The site on this SinR family protein from Alphaproteobacteria posed a mixed chemical problem: small and bulky nonpolar side chains lay among acidic and basic ones, spread across helices, strands and loops. A binder had to cover that surface while accommodating its charges.

The target sequence, possibly a single domain of the protein, was: MANYIVSYDLNGSTPTHKEMDAYISANVKWTRGRILETVWYIGTSDSKSVVFDYFNKILSKNDRLLVVSCSDASWRNLIVNDESFRSEWNANW

The starting design, an 87-residue minibinder with an N-terminal loop and three helices, was: QALLDDFFGDGALSAEEQEIMLRVLARVFKSDRDIEDFLANVEAVEREALRRARERGEPESVRRRIHEFFESILGAARRVLAERRRQ

In silico complex, binder last:
């Protein structure tokens, strides 16, 4: 299990931000939540390449994508409930 | 596995969210098999989520919201499959 932070910049007519939200939400196997306007937390046993490929499948050619796996982070005022997010982040996967 | 509150708080996707979901899924799936595999995966996850909710003693209102959320996604995907088969 791993904690991923995924960030994207949308630079085309599609996908829209609402389409990104719908597409990411559709992967029901992941623990997932949008923590900033264009940043998602993904908790999964899927590899970094699987996570990258999922996002990359909908993105247009000039969109930007970053996928990071990490074990340590600090945050404040994220969009999601702090207690719930902290619990998911701290869980051993 | 806990889902973040922002995605389970309301249950079913709104009509607008379902239409957006339909457009996205139609764009990403290249074959009927892709859609069928997606449907099977979502159905399996729903069964497990409902099983866990019953095991934890969650009230019926919580189980209903879980079902409605998953059925919203399934509905969108089924519409994509039906549209492709019309062509």
């Amino acid at each position: 299990m791993a904690n991923y932070i995924v960030s994207y910049d949308l630079n085309g007519s599609t996908p829209t931000h609402k389409e990104m939200d719908a597409y990411i939400s559709a992967n029901v196997k992941w623990t997932r939540g949008r923590i900033l306007e264009t940043v998602w937390y993904i908790g999964t046993s899927d590899s970094k390449s699987v996570v990258f490929d999922y996002f990359n499948k909908i993105l247009s050619k000039n969109d930007r994508l970053l996928v990071v796996s990490c074990s340590d982070a600090s945050w404040r005022n994220l969009i999601v409930n702090d207690e719930s997010f902290r619990s998911e982040w701290n869980a051993n996967w | 596995q806990a889902l973040l509150d922002d995605f389970f708080g309301d249950g079913a996707l709104s009509a607008e969210e379902q239409e957006i979901m339909l457009r996205v899924l139609a764009r990403v799936f290249k074959s009927d098999r892709d859609i069928e595999d997606f449907l099977a995966n979502v159905e399996a996850v729903e069964r497990e989520a409902l099983r866990r909710a019953r095991e934890r003693g969650e009230p019926e209102s919580v189980r209903r919201r879980i079902h409605e959320f998953f059925e919203s996604i399934l509905g969108a995907a089924r519409r994509v499959l039906a549209e492709r088969r019309r062509q």

All structures and outcomes described here were computed, and none was measured in an assay. Each variant was made from, and compared with, the best design so far, called the parent. Residues belong to the binder unless marked as the target's.

The first variant was D6K/R27Y/V28E. In the parent, loop residue D6 lay against target V80. On helix 1, R27 touched target T14 and formed a salt bridge with target E19, while V28 contacted target Y23 and K57. Once these mutations were made, the predicted interaction was severely undermined. No reliable binding mode emerged. Losing the salt bridge and placing a carboxylate against an aromatic ring were plausible causes, but their effects could not be separated.

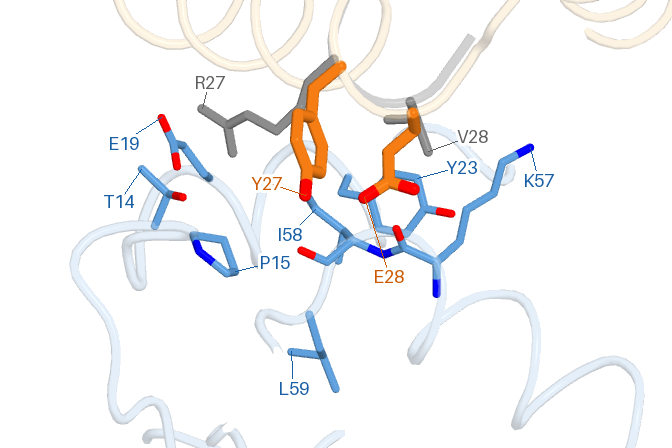
V28E and R27Y near target T14, E19, Y23 and K57, with old side chains in gray, new ones in orange and target residues in blue. The close-ups each come from a single predicted structure, whose polar contacts are dashed; a bond that most other predictions lack is treated as absent in the text.

D6L alone replaced the aspartate beside target V80, and predicted affinity fell. The leucine reached target V80, S84 and E88, and A2 gained a contact with target S84, but R27 lost its contact with target T14. The added packing in the loop may have come at a cost to helix 1.

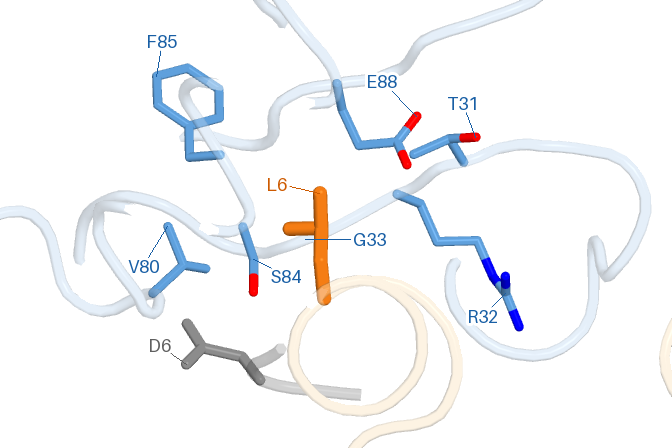
D6L beside target V80, S84 and E88.

V24I/L25F enlarged two neighbors on helix 1. V24 sat among target E19, Y23 and I58, whereas L25 only grazed target A26. Relative to the parent, computed affinity decreased sharply. The complex could not be modelled with confidence, suggesting that one or both larger side chains kept the helix from seating.

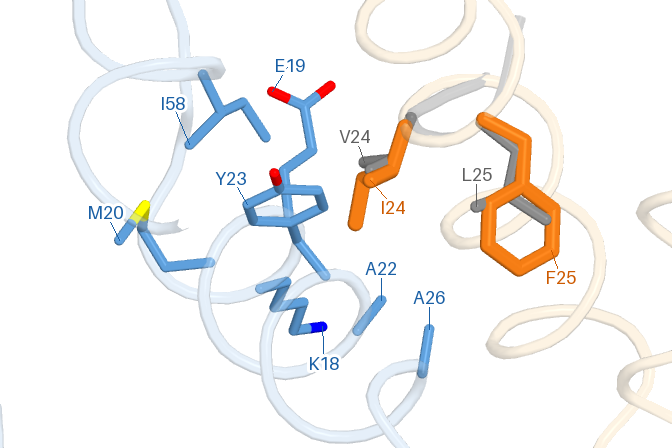
V24I and L25F with target E19, Y23, A26 and I58.

D6L/I73V combined the loop mutation near target V80 with a shorter side chain on helix 3, where I73 lightly touched target S25 and V28. With both in place, the modelled interaction was roughly preserved, and the parent was retained. L6 contacted target T31, V80, S84 and E88, and V73 had no persistent partner. F7 gained a backbone hydrogen bond to target R32, while F38 lost target A26. The new bond may have offset the cost of D6L, although how I73V would bring this about was unclear.

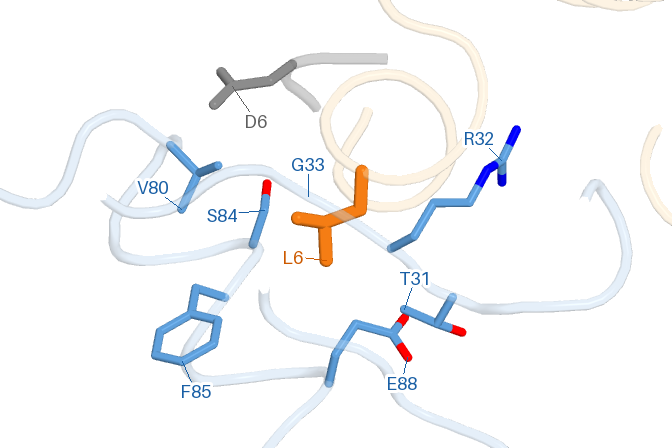
D6L with target T31, V80, S84 and E88.

V42Y modified helix 2 where the valine rested on target V28. Predicted affinity held steady, and the mutation was not kept. The tyrosine retained that contact and hydrogen-bonded to the backbone of target A26, while A2 gained backbone hydrogen bonds with target R32. These gains were apparently balanced by losses, including the salt bridge from R27 to target E19 and the contact of F38 with target A26.

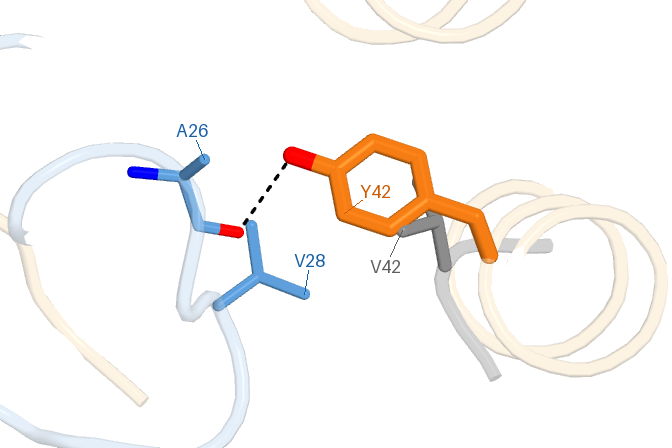
V42Y beside target A26 and V28.

A2K/R27E/F69G altered three regions. A2 made a backbone hydrogen bond to target E88, R27 engaged target T14 and E19, and F69 on helix 3 brushed target V28 and R32. Computed affinity following these mutations decreased greatly, and no dependable pose was found. Repulsion between E27 and target E19 was a likely contributor, though glycine could also have destabilized helix 3.

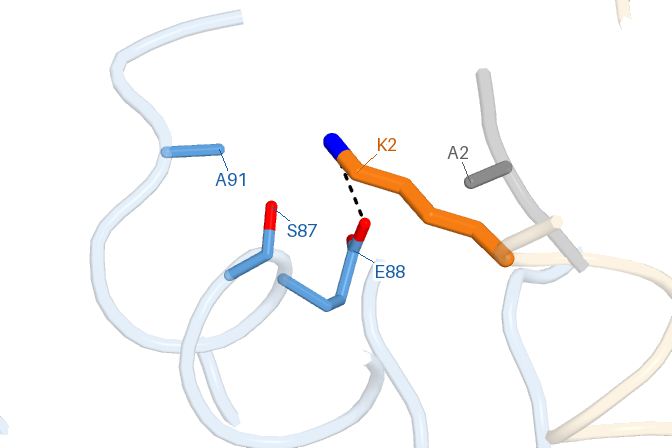
A2K near target S87, E88 and A91.

D5P/F8N/I20T changed two loop residues without stable target contacts, together with I20 on helix 1, which lay against target K18 and E19. Once they were made, the predicted interaction was strengthened, and this variant became the parent. T20 kept both contacts, P5 and N8 made no lasting ones, and V28 lost target K57. Threonine may have suited the charged surroundings, or the loop may have benefited from a rigid proline and one fewer unengaged aromatic ring. No single mutation could be credited.

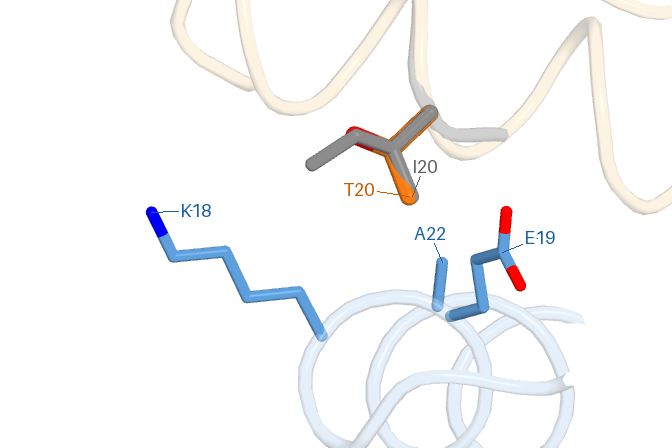
I20T with target K18, E19 and A22.

F69W enlarged a helix 3 residue at the fringe of target S25, V28 and R32, and modelled affinity fell. The tryptophan packed against target S25 and V28, F7 gained target T31, and binder V28 regained target K57. These added contacts did not explain the decline.

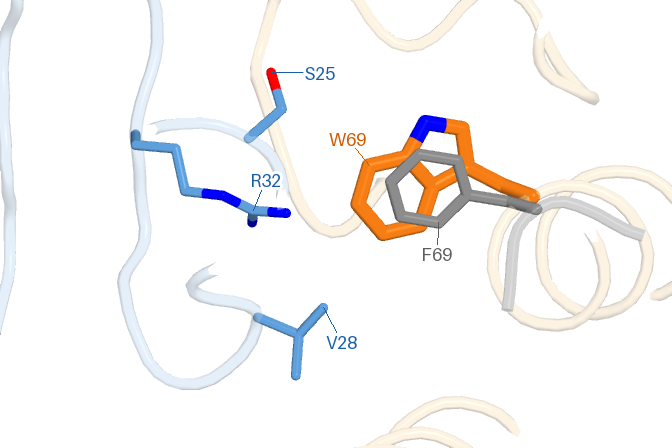
F69W near target S25, V28 and R32.

Q1R placed a charged side chain at the N-terminus, where glutamine had no consistent target contact. Predicted affinity was maintained, and the parent stayed unchanged. The arginine likewise found no partner, which probably accounted for its lack of effect.

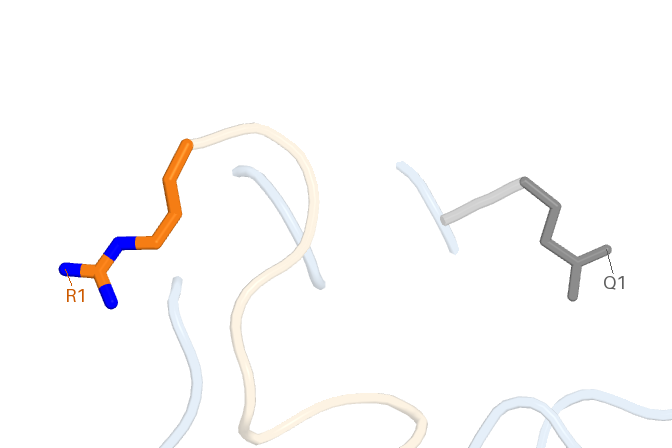
Q1R, with no target residue close enough to be drawn.

R27E alone reversed the charge of the residue that touched target T14 and paired with target E19. With this mutation, the computed interaction was severely undermined, and the binder could no longer be placed reliably. An attractive ion pair had presumably become a repulsive one, consistent with both earlier variants that removed this arginine.

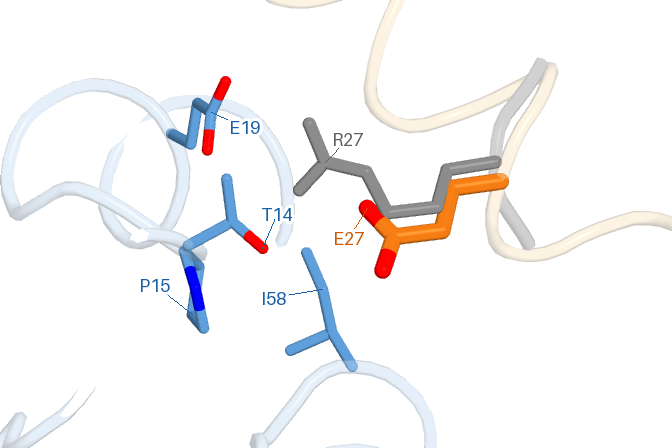
R27E with target T14, P15, E19 and I58.

V28S modified helix 1 where the valine now lay against target Y23 and I58. Predicted affinity fell steeply. Serine still touched target Y23 and made a backbone hydrogen bond to target K57, and R27 gained a hydrogen bond to target T14, but the contact of position 28 with target I58 disappeared. The polar additions seemed a poor substitute for nonpolar packing.

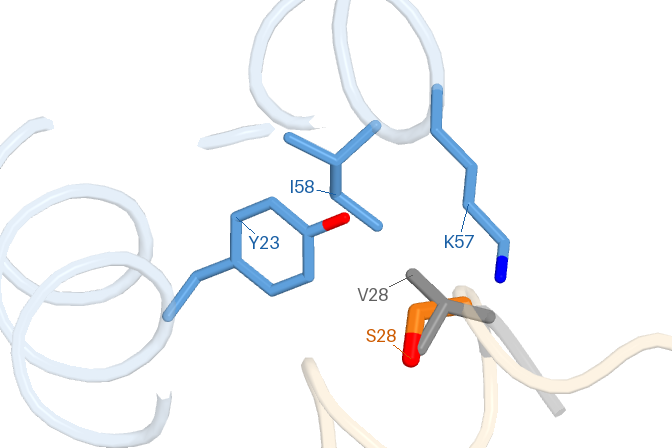
V28S beside target Y23, K57 and I58.

F38Y/F70H exchanged two phenylalanines, F38 on helix 2 against target A26 and F70 on helix 3 against target V28. Relative to the parent, computed affinity increased, and both mutations were carried forward. Each ring kept its contact, and Y38 added a hydrogen bond to the backbone of target A26. Gaining that bond without sacrificing packing was a plausible explanation, although the histidine could also have contributed.

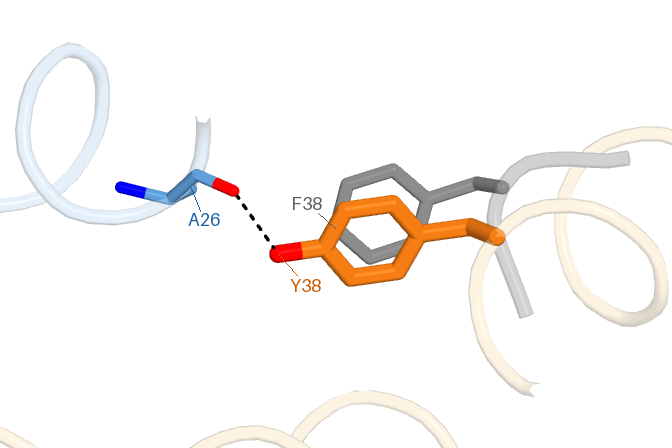
F38Y beside target A26.

L3S/M21Y replaced a loop leucine with no regular target contact and a helix 1 methionine lying across target A22 and A26. Once both were made, the modelled interaction was greatly weakened. S3 remained unengaged, while Y21 touched target A22, S25 and A26. A rigid ring may have fitted this alanine surface less well than flexible methionine, but an effect of L3S could not be excluded.

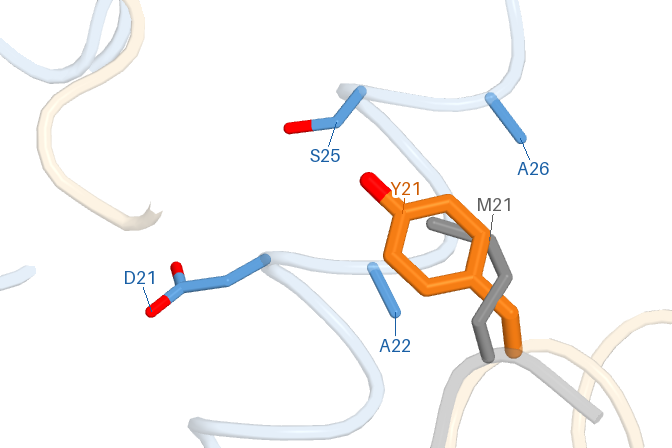
M21Y with target D21, A22, S25 and A26.

Q1S shortened the terminal residue, which in this parent just reached target E88. Predicted affinity rose, and the variant became the parent. Serine made no stable contact itself, but L3 now met target A22, and L4 met target D21 and W40. The benefit was probably indirect, with a small residue letting the loop settle in a way that the long arginine tried earlier had not.

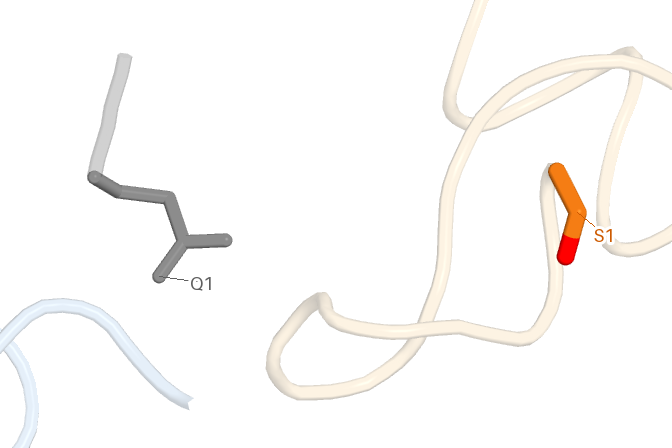
Q1S, with no target residue close enough to be drawn.

L39I changed a helix 2 residue that did not consistently touch the target. Computed affinity was maintained, and the mutation was not adopted. Isoleucine also made no lasting contact, so this conservative exchange probably mattered little to the interface.

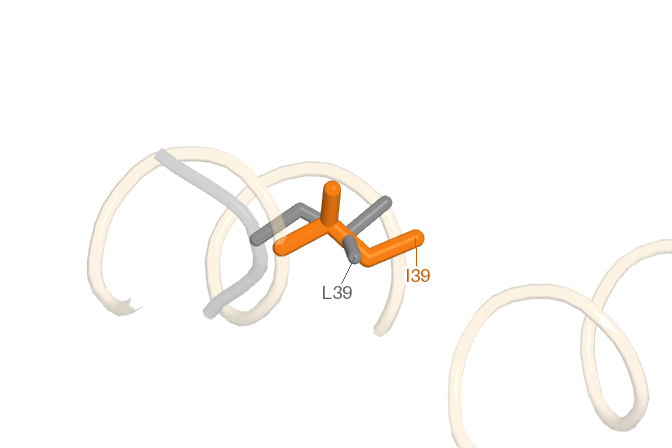
L39I, with no target residue near enough to appear.

L3I/L4T/V42M altered L3, which contacted target A22, L4, which contacted target D21, R34 and W40, and V42, now only marginally touching target V28. With these mutations, the predicted interaction was strongly undermined. M42 packed against target V28 and R56 gained a salt bridge with target E88, but I3 and T4 made only glancing contacts, and Y38 lost its packing on target A26. The two β-branched residues may have displaced the loop, although V42M could have shared responsibility.

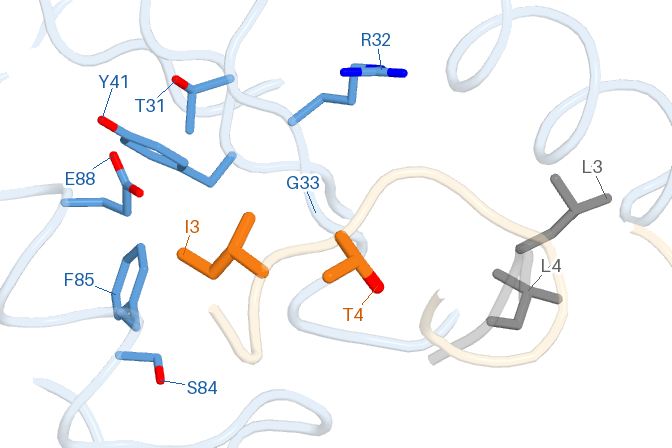
L3I and L4T near target T31, R32 and E88.

L4N/N8D/V28L modified three contacting residues. L4 lay on target D21, R34 and W40, N8 by now hydrogen-bonded to the backbone of target R32 through both its backbone and side chain, and V28 touched target Y23 and I58. Modelled affinity fell. N4 retained only target R34, adding a hydrogen bond to its backbone, and D8 lost both bonds. L28 contacted target Y23 and K57, and R27 lost target T14. Weaker loop anchoring and a shifted helix 1 were both possible causes.

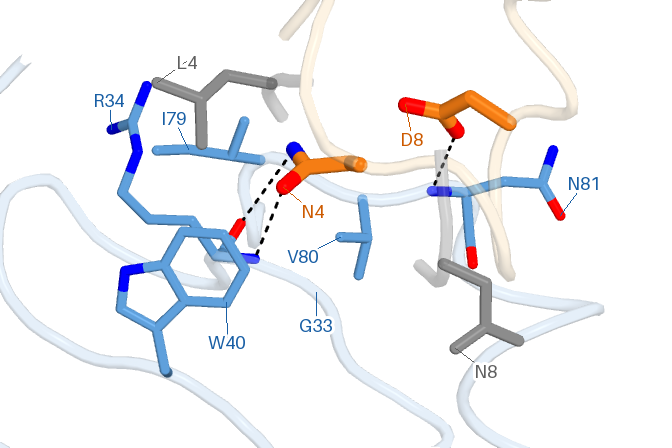
L4N and N8D with target G33, R34, W40 and V80.

L3F/F69Q replaced the leucine on target A22 and the phenylalanine skirting target S25, V28 and R32. Relative to the parent, predicted affinity decreased. F3 spread over target D21, A22 and S25, and Q69 only grazed target R32, while L4 lost target D21 and W40. The larger ring may have gained its contacts at its neighbor's expense, though neither mutation was tested alone.

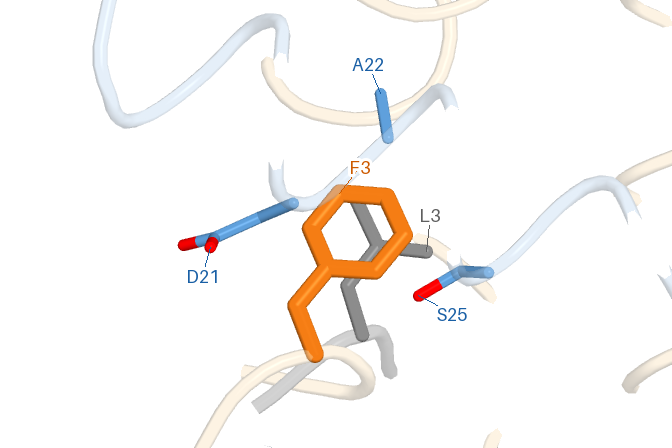
L3F beside target D21, A22 and S25.

The best design carried Q1S/D5P/F8N/I20T/F38Y/F70H. It was predicted to bind far better than the starting design, and its interface was modelled with confidence. Its sequence was: SALLPDFNGDGALSAEEQETMLRVLARVFKSDRDIEDYLANVEAVEREALRRARERGEPESVRRRIHEFHESILGAARRVLAERRRQ

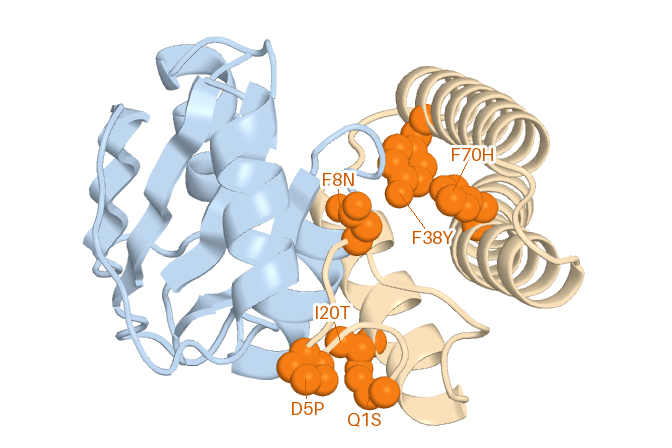
The whole final complex, with the target in pale blue, the binder in pale orange and side chains that differ from the start as orange spheres.

Overall, the predictions favored a binder whose first helix combined complementary charges with modestly sized nonpolar side chains. R23 and R27 paired with target E19, E16 paired with target K18, and T20 lay against both of those target residues. M21 covered target A22 and A26, while V24 and V28 met target Y23 and I58. Single mutations gave the clearest support for arginine at 27 and valine at 28. On the other helices, the favored design placed polar aromatic rings at 38 and 70, against target A26 and V28 respectively, with V45 on target V28 and K29.

In the loop, the predictions favored a small serine at 1 and, on the evidence of combined mutations, leucines at 3 and 4 and an asparagine at 8 able to bond to the backbone of target R32. F7 lay among target Y41, V80 and F85 but was never varied. The predictions argued against an acid at 27, a polar residue at 28 and tryptophan at 69, and less certainly against extra bulk at 21, 24 or 25. Additional contacts often brought no predicted benefit, particularly when established ones were given up to make them.